The binder covers a patch of its target where exposed strands run between helices and lead across to the end of the chain, a surface that mixes charged side chains with hydrophobic ones. The target is a ribosomal L7Ae/L30e/S12e/Gadd45 family protein from Eubacteriales, and the binder is a nanobody of 122 residues.

Target sequence: MRSKINSYLGFAKKSGNLMSGINTCIFGISKGKVKLVILAEDISENSEKKIMKEIRKHGVRYVKYGRGDDLSHAVGTSGRSVFAVCDDNFMKVILDEINRESE

Starting nanobody: QVQLQESGGGLVQPGGSLRLSCAASGFKKRYNSLSWVRQAPGEGREWVSSIDPSLGETYYADSVKGRFTIARDNVKNTLYLLMDSLKSDDTAVYYCAKSVYFTPNLLDAAYWGQGTQVTVSS

This is the structural model for those sequences.
């Protein structure tokens, strides 16, 4: 049912290494805690403009991946389109798996 | 497999213009990041320009701001670099680079093209 990426997101959340929700992620970006932002592919235009302003301002890595409802479920929440990974090791394994899926 | 092919380089006088193209193929997700990076003889790679896959916002190294323009055709999956007011310091091999994530000044891309030579001399 769940992809490897969704499992890594769940583990990152349980270990305190993941933020979810646009305002929480913006705050994390401003504090220099965010290693990778994940934007759901179905993110609304208004939310996308809002988070991209902060991403551009701080030069943070980001990827567009997955559906908001699938990602939200994987981390134990609902209605979220923006997620932030705050750990280099989780970032690396997530990016490696996204790269495999993209080929 | 991922393939990146640059074209449009050449010899040009200072003040001249060139248009580079990068044809990209072999990957499934259209939201992958493409960037221009250049390397002058005997120097390291220098990031030149990127366009983000989300809102299409453009980013430029300070050395090229106001003179270079990046554009992307998502239908053809082609990246362009329009270079105006060229200087001798712009002489380099220009590479198209791809990653699955975006950051403006990416230098550790997963895939690289063969490059196209740009030479600016009088």
């Amino acid at each position: 049912m769940r992809s490897k990426i969704n499992s890594y997101l769940g583990f990152a959340k349980k270990s305190g290494n993941l933020m979810s929700g646009i305002n929480t992620c913006i705050f994390g970006i401003s504090k220099g805690k965010v290693k990778l932002v994940i934007l759901a592919e179905d993110i609304s235009e208004n939310s996308e403009k809002k988070i991209m302003k902060e991403i551009r301002k701080h030069g943070v890595r980001y990827v567009k991946y997955g559906r908001g409802d699938d990602l939200s479920h994987a981390v134990g929440t609902s209605g979220r389109s923006v997620f932030a990974v705050c750990d280099d090791n989780f970032m690396k394994v997530i990016l490696d798996e996204i790269n495999r899926e993209s080929e | 497999q991922v393939q990146l092919q640059e074209s449009g380089g050449g010899l040009v006088q200072p003040g001249g213009s060139l248009r580079l193209s990068c044809a990209a193929s072999g990957f499934k997700k259209r939201y992958n990041s493409l960037s221009w990076v250049r390397q002058a003889p005997g120097e390291g790679r220098e990031w030149v320009s990127s366009i983000d896959p989300s809102l299409g916002e453009t980013y430029y190294a300070d050395s090229v701001k106001g003179r270079f323009t990046i554009a992307r055709d998502n239908v053809k999956n082609t990246l362009y670099l329009l270079m105006d007011s060229l200087k001798s310091d712009d002489t380099a091999v220009y590479y198209c680079a791809k990653s699955v994530y975006f950051t403006p000044n990416l230098l550790d891309a997963a895939y690289w093209g063969q490059g196209t030579q740009v030479t600016v001399s009088s």

Every structure and every change in binding here comes from computation, with nothing measured at the bench. Residues are numbered sequentially along each chain, without an antibody scheme. Each step alters the best design so far, the baseline, and is judged against it. At the start, the nanobody's CDR1 loop reaches the target's C-terminal end, CDR2 lies against target Tyr62 and the neighbouring helix, and CDR3 spans from Tyr62 to the last helix.

Would you keep the P53L variant or drop it? Drop it; predicted binding suffers. In the baseline, Pro53 of CDR2 rests against target Tyr62, and with leucine there the nanobody cannot be placed on the target with confidence. Proline restricts the backbone, so it may hold the loop in a shape that suits this surface, though there are no reliable new contacts to confirm that.

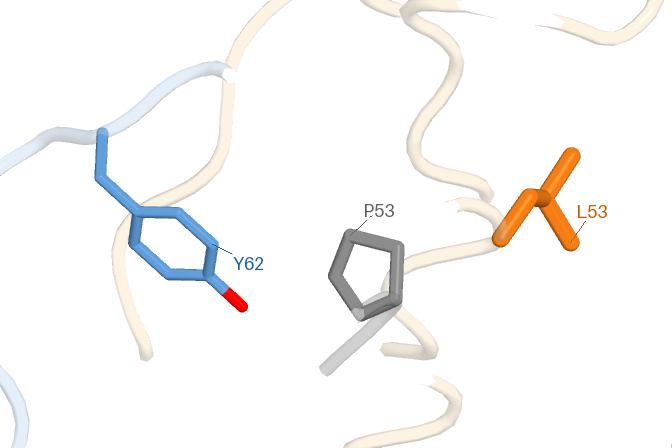
The P53L substitution beside target Tyr62, with the old side chain in gray, the new one in orange and the target in blue. These views use one predicted model apiece and draw its polar contacts as dashes; the text follows the consensus of the predictions, so the two can differ.

How do Y31D and F102M together look for binding? Very poor; predicted binding deteriorates sharply. Tyr31 of CDR1 normally leans on target Lys64, while Phe102 of CDR3 lies against target Tyr62 and shares a backbone-to-backbone hydrogen bond with it. The variant has no dependable bound arrangement. Losing the broad faces of these aromatic rings is a plausible cause, but we cannot divide the blame.

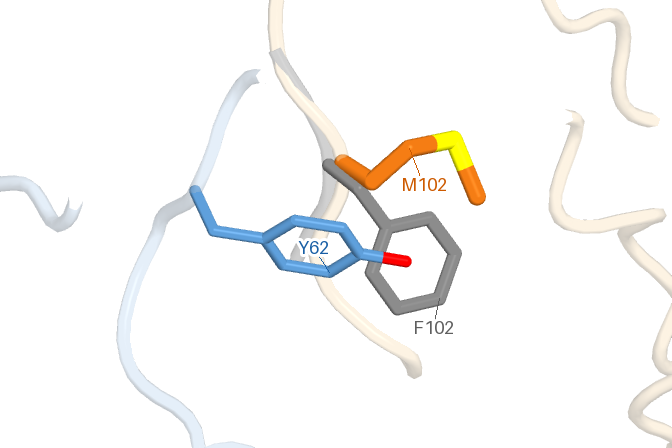
The F102M substitution beside target Tyr62.

Can you tell me whether a variant with Y31K and V100L should keep, gain or lose binding? It is expected to lose binding. The baseline sets Tyr31 against target Lys64 and CDR3's Val100 against target Asn99; where their replacements sit is uncertain. A lysine could be repelled by Lys64, and the longer leucine could crowd the target helix, so either might be responsible.

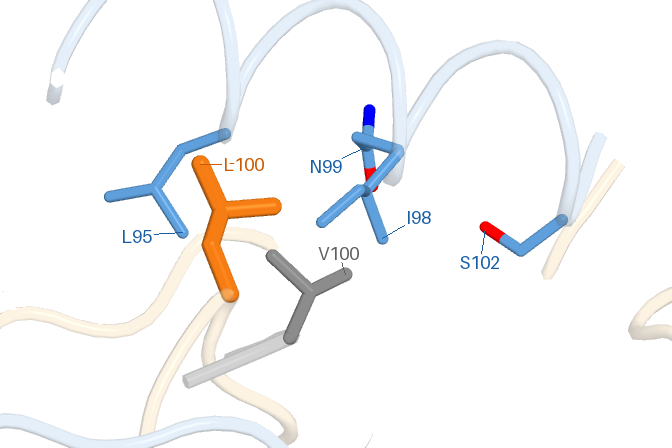
The V100L substitution with target Leu95, Ile98, Asn99 and Ser102.

How would you characterise the effect of S54N with T103Q? Favourable: modelled binding improves, and both substitutions enter the baseline. Ser54 of CDR2 hydrogen-bonds to target Glu48 and touches Met52 and Tyr62, whereas asparagine bonds to Tyr62 and reaches Lys64. In CDR3, Gln103 preserves threonine's hydrogen bond to the backbone of target Gly59 and its contact with Arg61.

Elsewhere, binder Arg30 gains a salt bridge to target Glu41 and binder Val100 meets target Ile98, while the nanobody's Tyr31 and Pro53 lose contacts. The longer amide side chains may let the loops settle differently, but neither earns the credit alone.

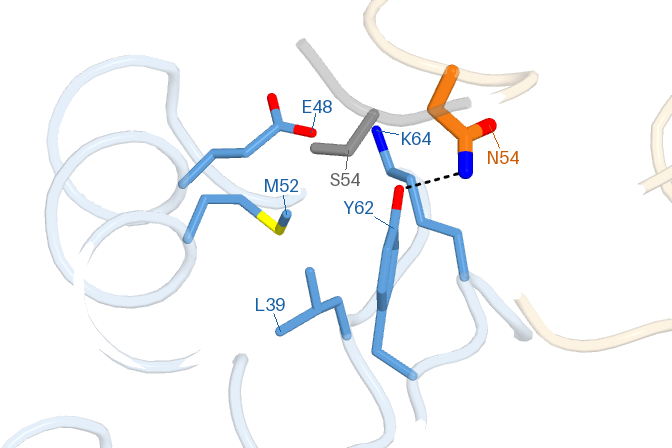
The S54N substitution among target Leu39, Glu48, Met52, Tyr62 and Lys64.

Would you keep or drop a variant carrying K29S and E57D? Keep it; predicted binding improves, and this becomes the baseline. Position 29 of CDR1 has no lasting contact as either lysine or serine. In CDR2, Asp57 retains glutamate's salt bridge to target Arg56 with a shorter side chain that no longer lies along it. Binder Tyr31 now meets target Glu41 and Lys64, and binder Asn54 bonds to target Glu48, although the bridge from binder Arg30 lapses. The benefit may come from this wider adjustment.

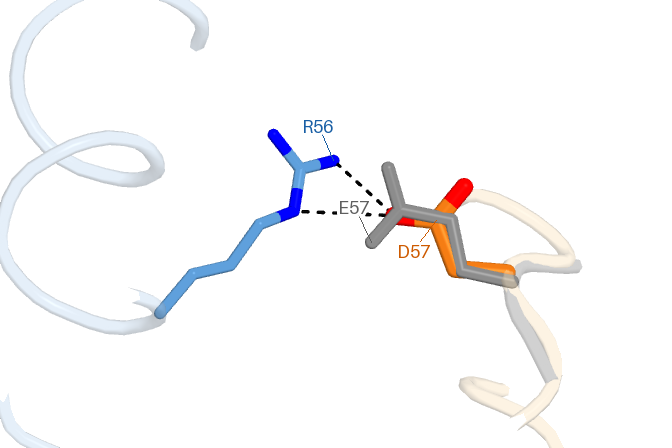
The E57D substitution beside target Arg56.

How does the pairing of K28E and F102I look? Very poor, with a large fall in computed binding and no trustworthy placement of the nanobody. In the baseline, Lys28 of CDR1 bonds backbone to backbone with target Ser102, as binder Phe102 does with target Tyr62. Such bonds can survive a substitution in principle. However, glutamate brings negative charge toward the target's acidic tail, and branched isoleucine lacks a flat ring, so either could unsettle them.

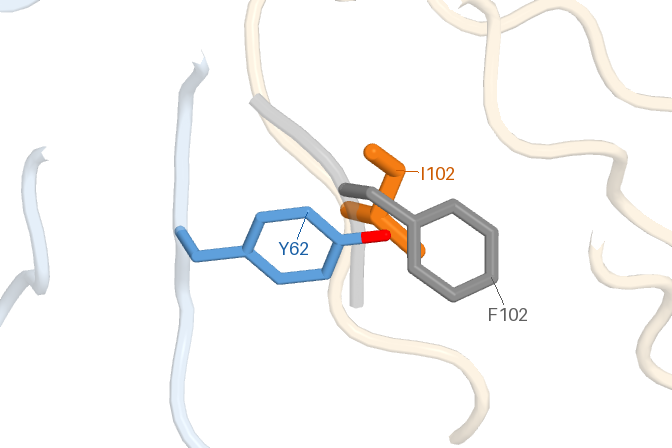
The F102I substitution beside target Tyr62.

Should we expect Y31M with D57Y to keep, gain or lose binding? It is predicted to lose a great deal. Binder Met31 still touches target Lys64 but trades Glu41 for Val63. Binder Tyr57 rests on target Arg56 without the salt bridge that aspartate supplies. Farther off, binder Val2 leaves target Glu103 and binder Lys98 loses its bond to target Asn99, though the Arg30 bridge returns. The missing charge at position 57 is a reasonable suspect, but it is not tested alone.

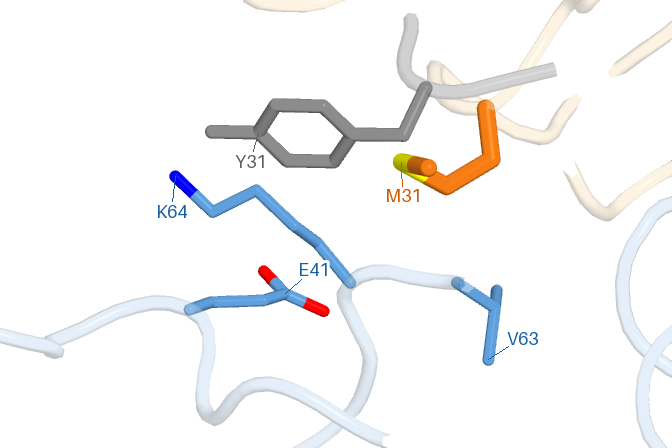
The Y31M substitution with target Glu41, Val63 and Lys64.

What is the effect of D57R together with D108E? Unfavourable: predicted binding suffers. Binder Arg57 still touches target Arg56, but an attracting pair becomes a close pair of positive charges. In CDR3, Asp108 only grazes target Arg61, and glutamate there finds no regular partner. Repulsion is the likelier explanation, and it fits the idea that Arg56 prefers an acidic neighbour.

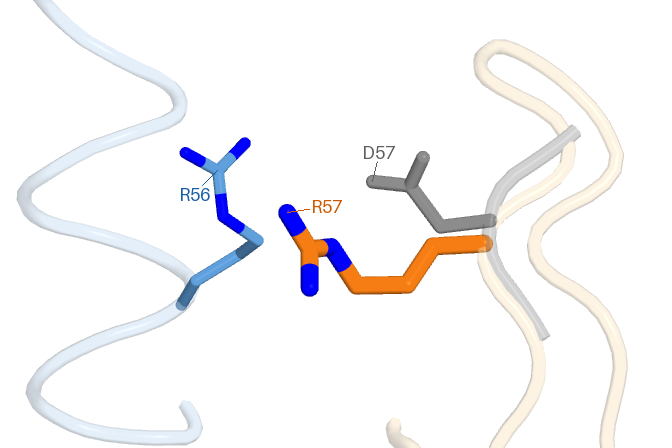
The D57R substitution beside target Arg56.

Is N32L one to keep or to drop? Drop it; modelled binding weakens. Asn32 of CDR1 merely brushes target Ser102, and leucine makes no persistent contact. So small a difference at the interface does not explain the loss.

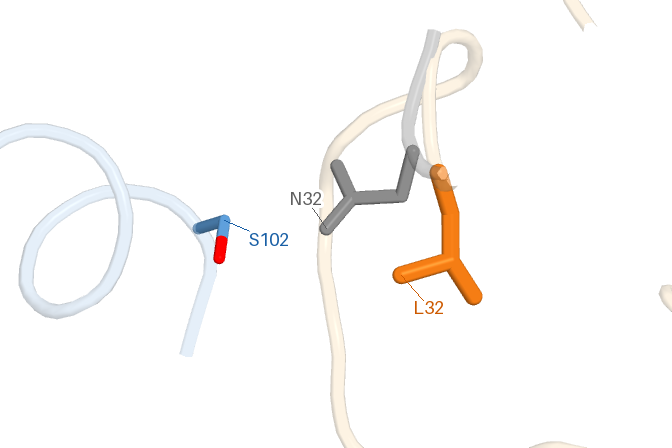
The N32L substitution with target Ser102.

How do G26S and N54I look for binding? Very poor; predicted binding deteriorates greatly. Gly26 of CDR1 skims target Ser102 and Glu103, while serine has no stable contact. Binder Asn54 hydrogen-bonds to target Glu48 and Lys64 in this baseline, which isoleucine's side chain cannot do, and it settles against Met52 and Tyr62 instead. Some contacts appear elsewhere, but the backbone bond between binder Lys28 and target Ser102 goes. Hydrophobic contact may be a poor exchange for those polar bonds, or CDR1 may need glycine's flexibility.

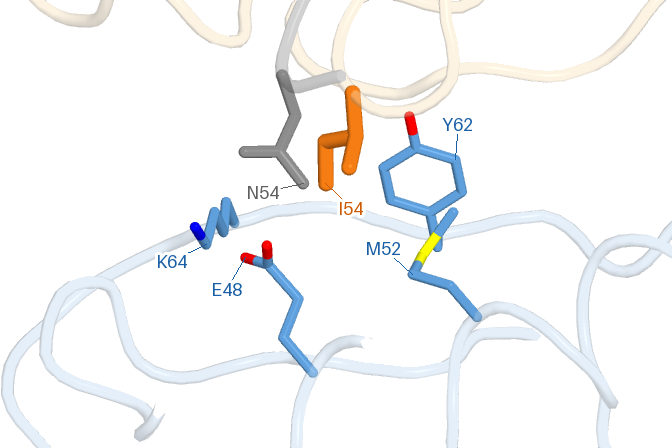
The N54I substitution among target Glu48, Met52, Tyr62 and Lys64.

Would you expect the variant with D52N and F102N to keep, gain or lose binding? It is predicted to lose heavily, and no convincing complex emerges. Both original residues, Asp52 of CDR2 and Phe102 of CDR3, touch and hydrogen-bond to target Tyr62. One substitution removes a charge and the other a ring. Every variant so far that replaces Phe102 fares much worse, which suggests the ring matters, although each carries a second substitution.

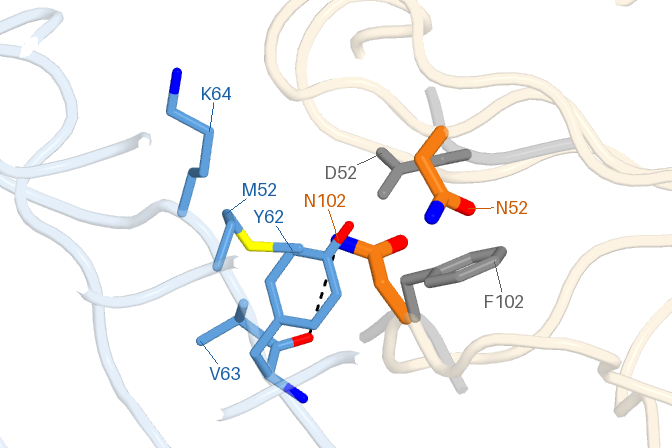
The F102N and D52N substitutions with target Met52, Tyr62, Val63 and Lys64.

How would you describe the effect of A110D? Favourable: computed binding improves, and Asp110 joins the baseline. Alanine at this CDR3 position has no regular contact, whereas aspartate reaches target Asn99, and binder Val100 gains contact with target Leu95. Here a lone substitution does earn the credit. A longer, polar side chain seems to suit Asn99 and may help seat CDR3 along that helix.

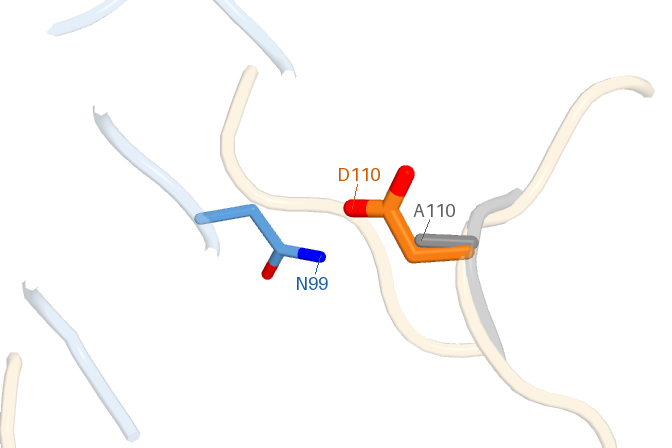
The A110D substitution beside target Asn99.

Would you keep S29R with D52E, or drop the pair? Drop it; predicted binding suffers badly. Binder Ser29 hardly reaches target Ser102, while arginine touches Ile98 and Ser102 and bonds to the backbone of Lys64. Binder Glu52 keeps aspartate's interactions with target Tyr62 and adds Met52. Yet binder Val2 parts from target Glu103, and binder Val100 from target Leu95. The contacts do not readily explain so large a loss, though the bulkier side chains may strain the fit.

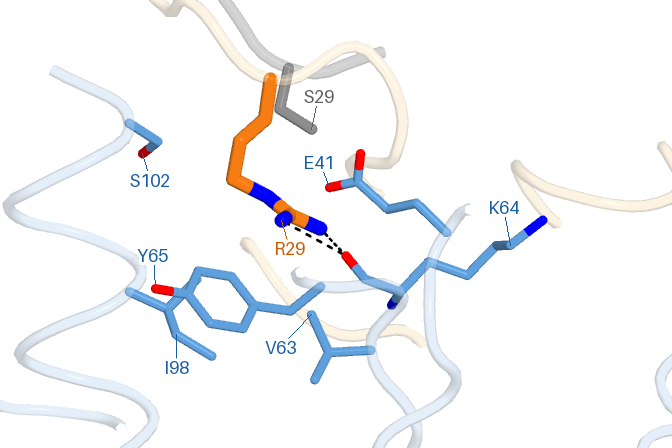
The S29R substitution with target Glu41, Val63, Lys64, Tyr65, Ile98 and Ser102.

How does L55T combined with Y101W look? Promising: predicted binding improves, and both are carried forward. Thr55 of CDR2 touches target Met52 as leucine does, and Trp101 of CDR3 lies against target Arg61 and Leu95 as tyrosine does. Binder Asp108 gains a salt bridge to Arg61, while binder Val100 slips off Leu95. Tryptophan's broader ring may help position the arginine, but the threonine could also contribute.

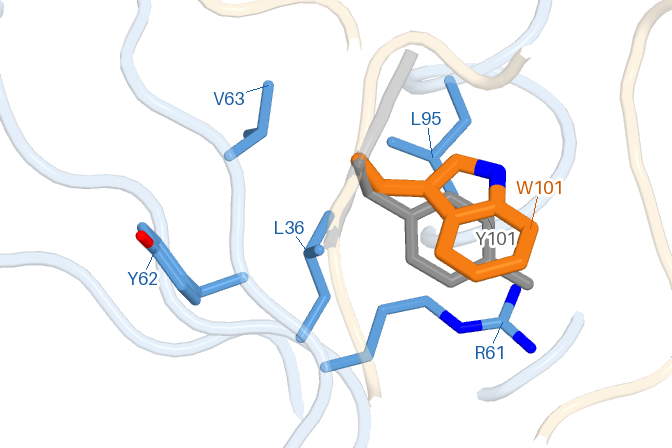
The Y101W substitution with target Leu36, Arg61, Tyr62, Val63 and Leu95.

Is L106S likely to keep, gain or lose binding? It is expected to gain, and it becomes the baseline. Leu106 of CDR3 makes only glancing contact with target Arg61, whereas serine hydrogen-bonds to it. A small hydroxyl group is a natural partner for arginine's charged tip, and with no other substitution present, that bond is the probable reason.

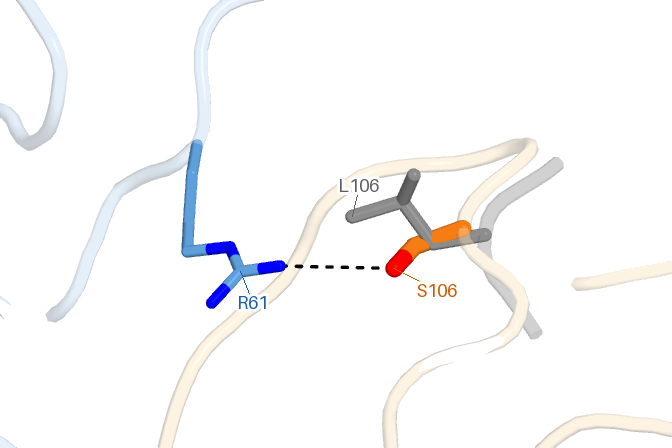
The L106S substitution beside target Arg61.

How would you characterise Y31F together with W101Y? Neutral: predicted binding is about the same, so the baseline stands. Binder Phe31 keeps target Lys64 and exchanges Glu41 for Tyr62 and Val63. Binder Tyr101 covers target Arg61 and Leu95 as tryptophan does; the bridge from binder Asp108 disappears, and binder Val100 regains Leu95. Both positions appear to tolerate another aromatic ring, unless opposing effects cancel.

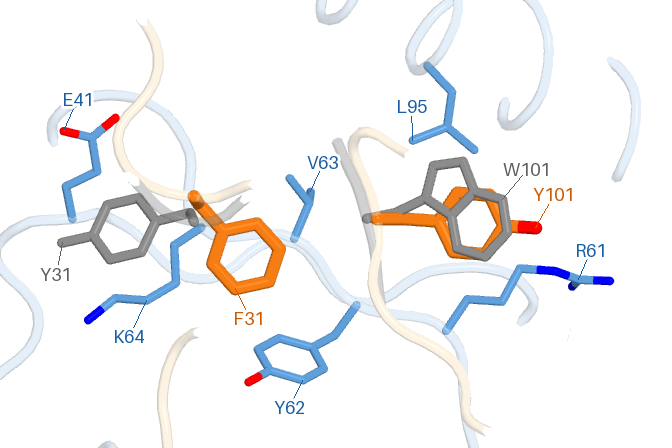
The W101Y and Y31F substitutions with target Glu41, Arg61, Tyr62, Val63, Lys64 and Leu95.

Would you keep or drop K98T with S106E? Drop it; modelled binding declines. Lys98 of CDR3 hydrogen-bonds to target Asn99, and the shorter threonine loses touch with the target. Binder Glu106 forms a salt bridge to target Arg61 in place of serine's hydrogen bond, but binder Asp108 loses its own bridge to that residue. The acids may compete for one arginine, leaving little to offset the lost bond to Asn99.

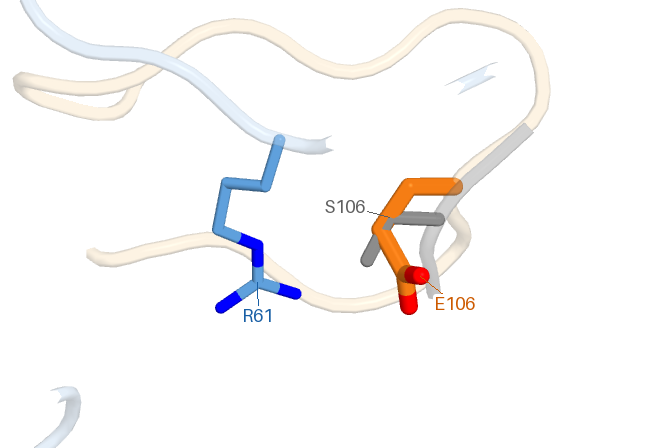
The S106E substitution beside target Arg61.

The best design is therefore the baseline reached with L106S, which also carries K29S, S54N, L55T, E57D, Y101W, T103Q and A110D. Its predicted binding is far better than that of the starting nanobody, and its interface is modelled with confidence.

Final nanobody: QVQLQESGGGLVQPGGSLRLSCAASGFKSRYNSLSWVRQAPGEGREWVSSIDPNTGDTYYADSVKGRFTIARDNVKNTLYLLMDSLKSDDTAVYYCAKSVWFQPNSLDADYWGQGTQVTVSS

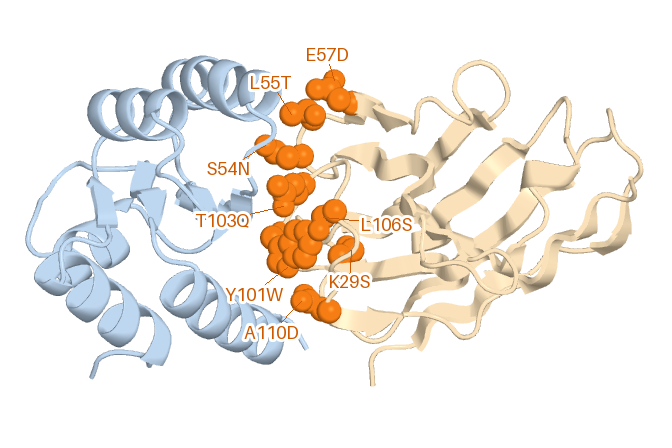
The whole final complex, with the target in pale blue, the binder in pale orange and the side chains that differ from the start as orange spheres.

What, then, does this target want from a binder? At the centre, the predictions favour holding target Tyr62 with the ring and backbone of Phe102 and the short acid Asp52, with Pro53 retained beside it. They favour aromatic residues on either side, at binder position 31 against target Lys64 and at position 101 against target Arg61 and Leu95.

Around that centre, they favour well-matched polar partners. Binder Asp57 pairs with target Arg56, binder Asn54 bonds to target Glu48, and the nanobody's Gln103, Ser106 and Asp108 surround target Arg61. Toward the end of the target chain, binder Lys98, Val100 and Asp110 meet Asn99, and the backbone of binder Lys28 holds Ser102. Among the gains, serine at 106 and aspartate at 110 have the cleanest support, because each is tested alone.

The predictions disfavour leucine at binder positions 32 and 53. With the caution owed to paired substitutions, they also argue against removing the rings at 31 and 102, giving up the acid at 57, making 54 hydrophobic, or adding bulk at 29 and 52, even when the larger side chains touch more of the target.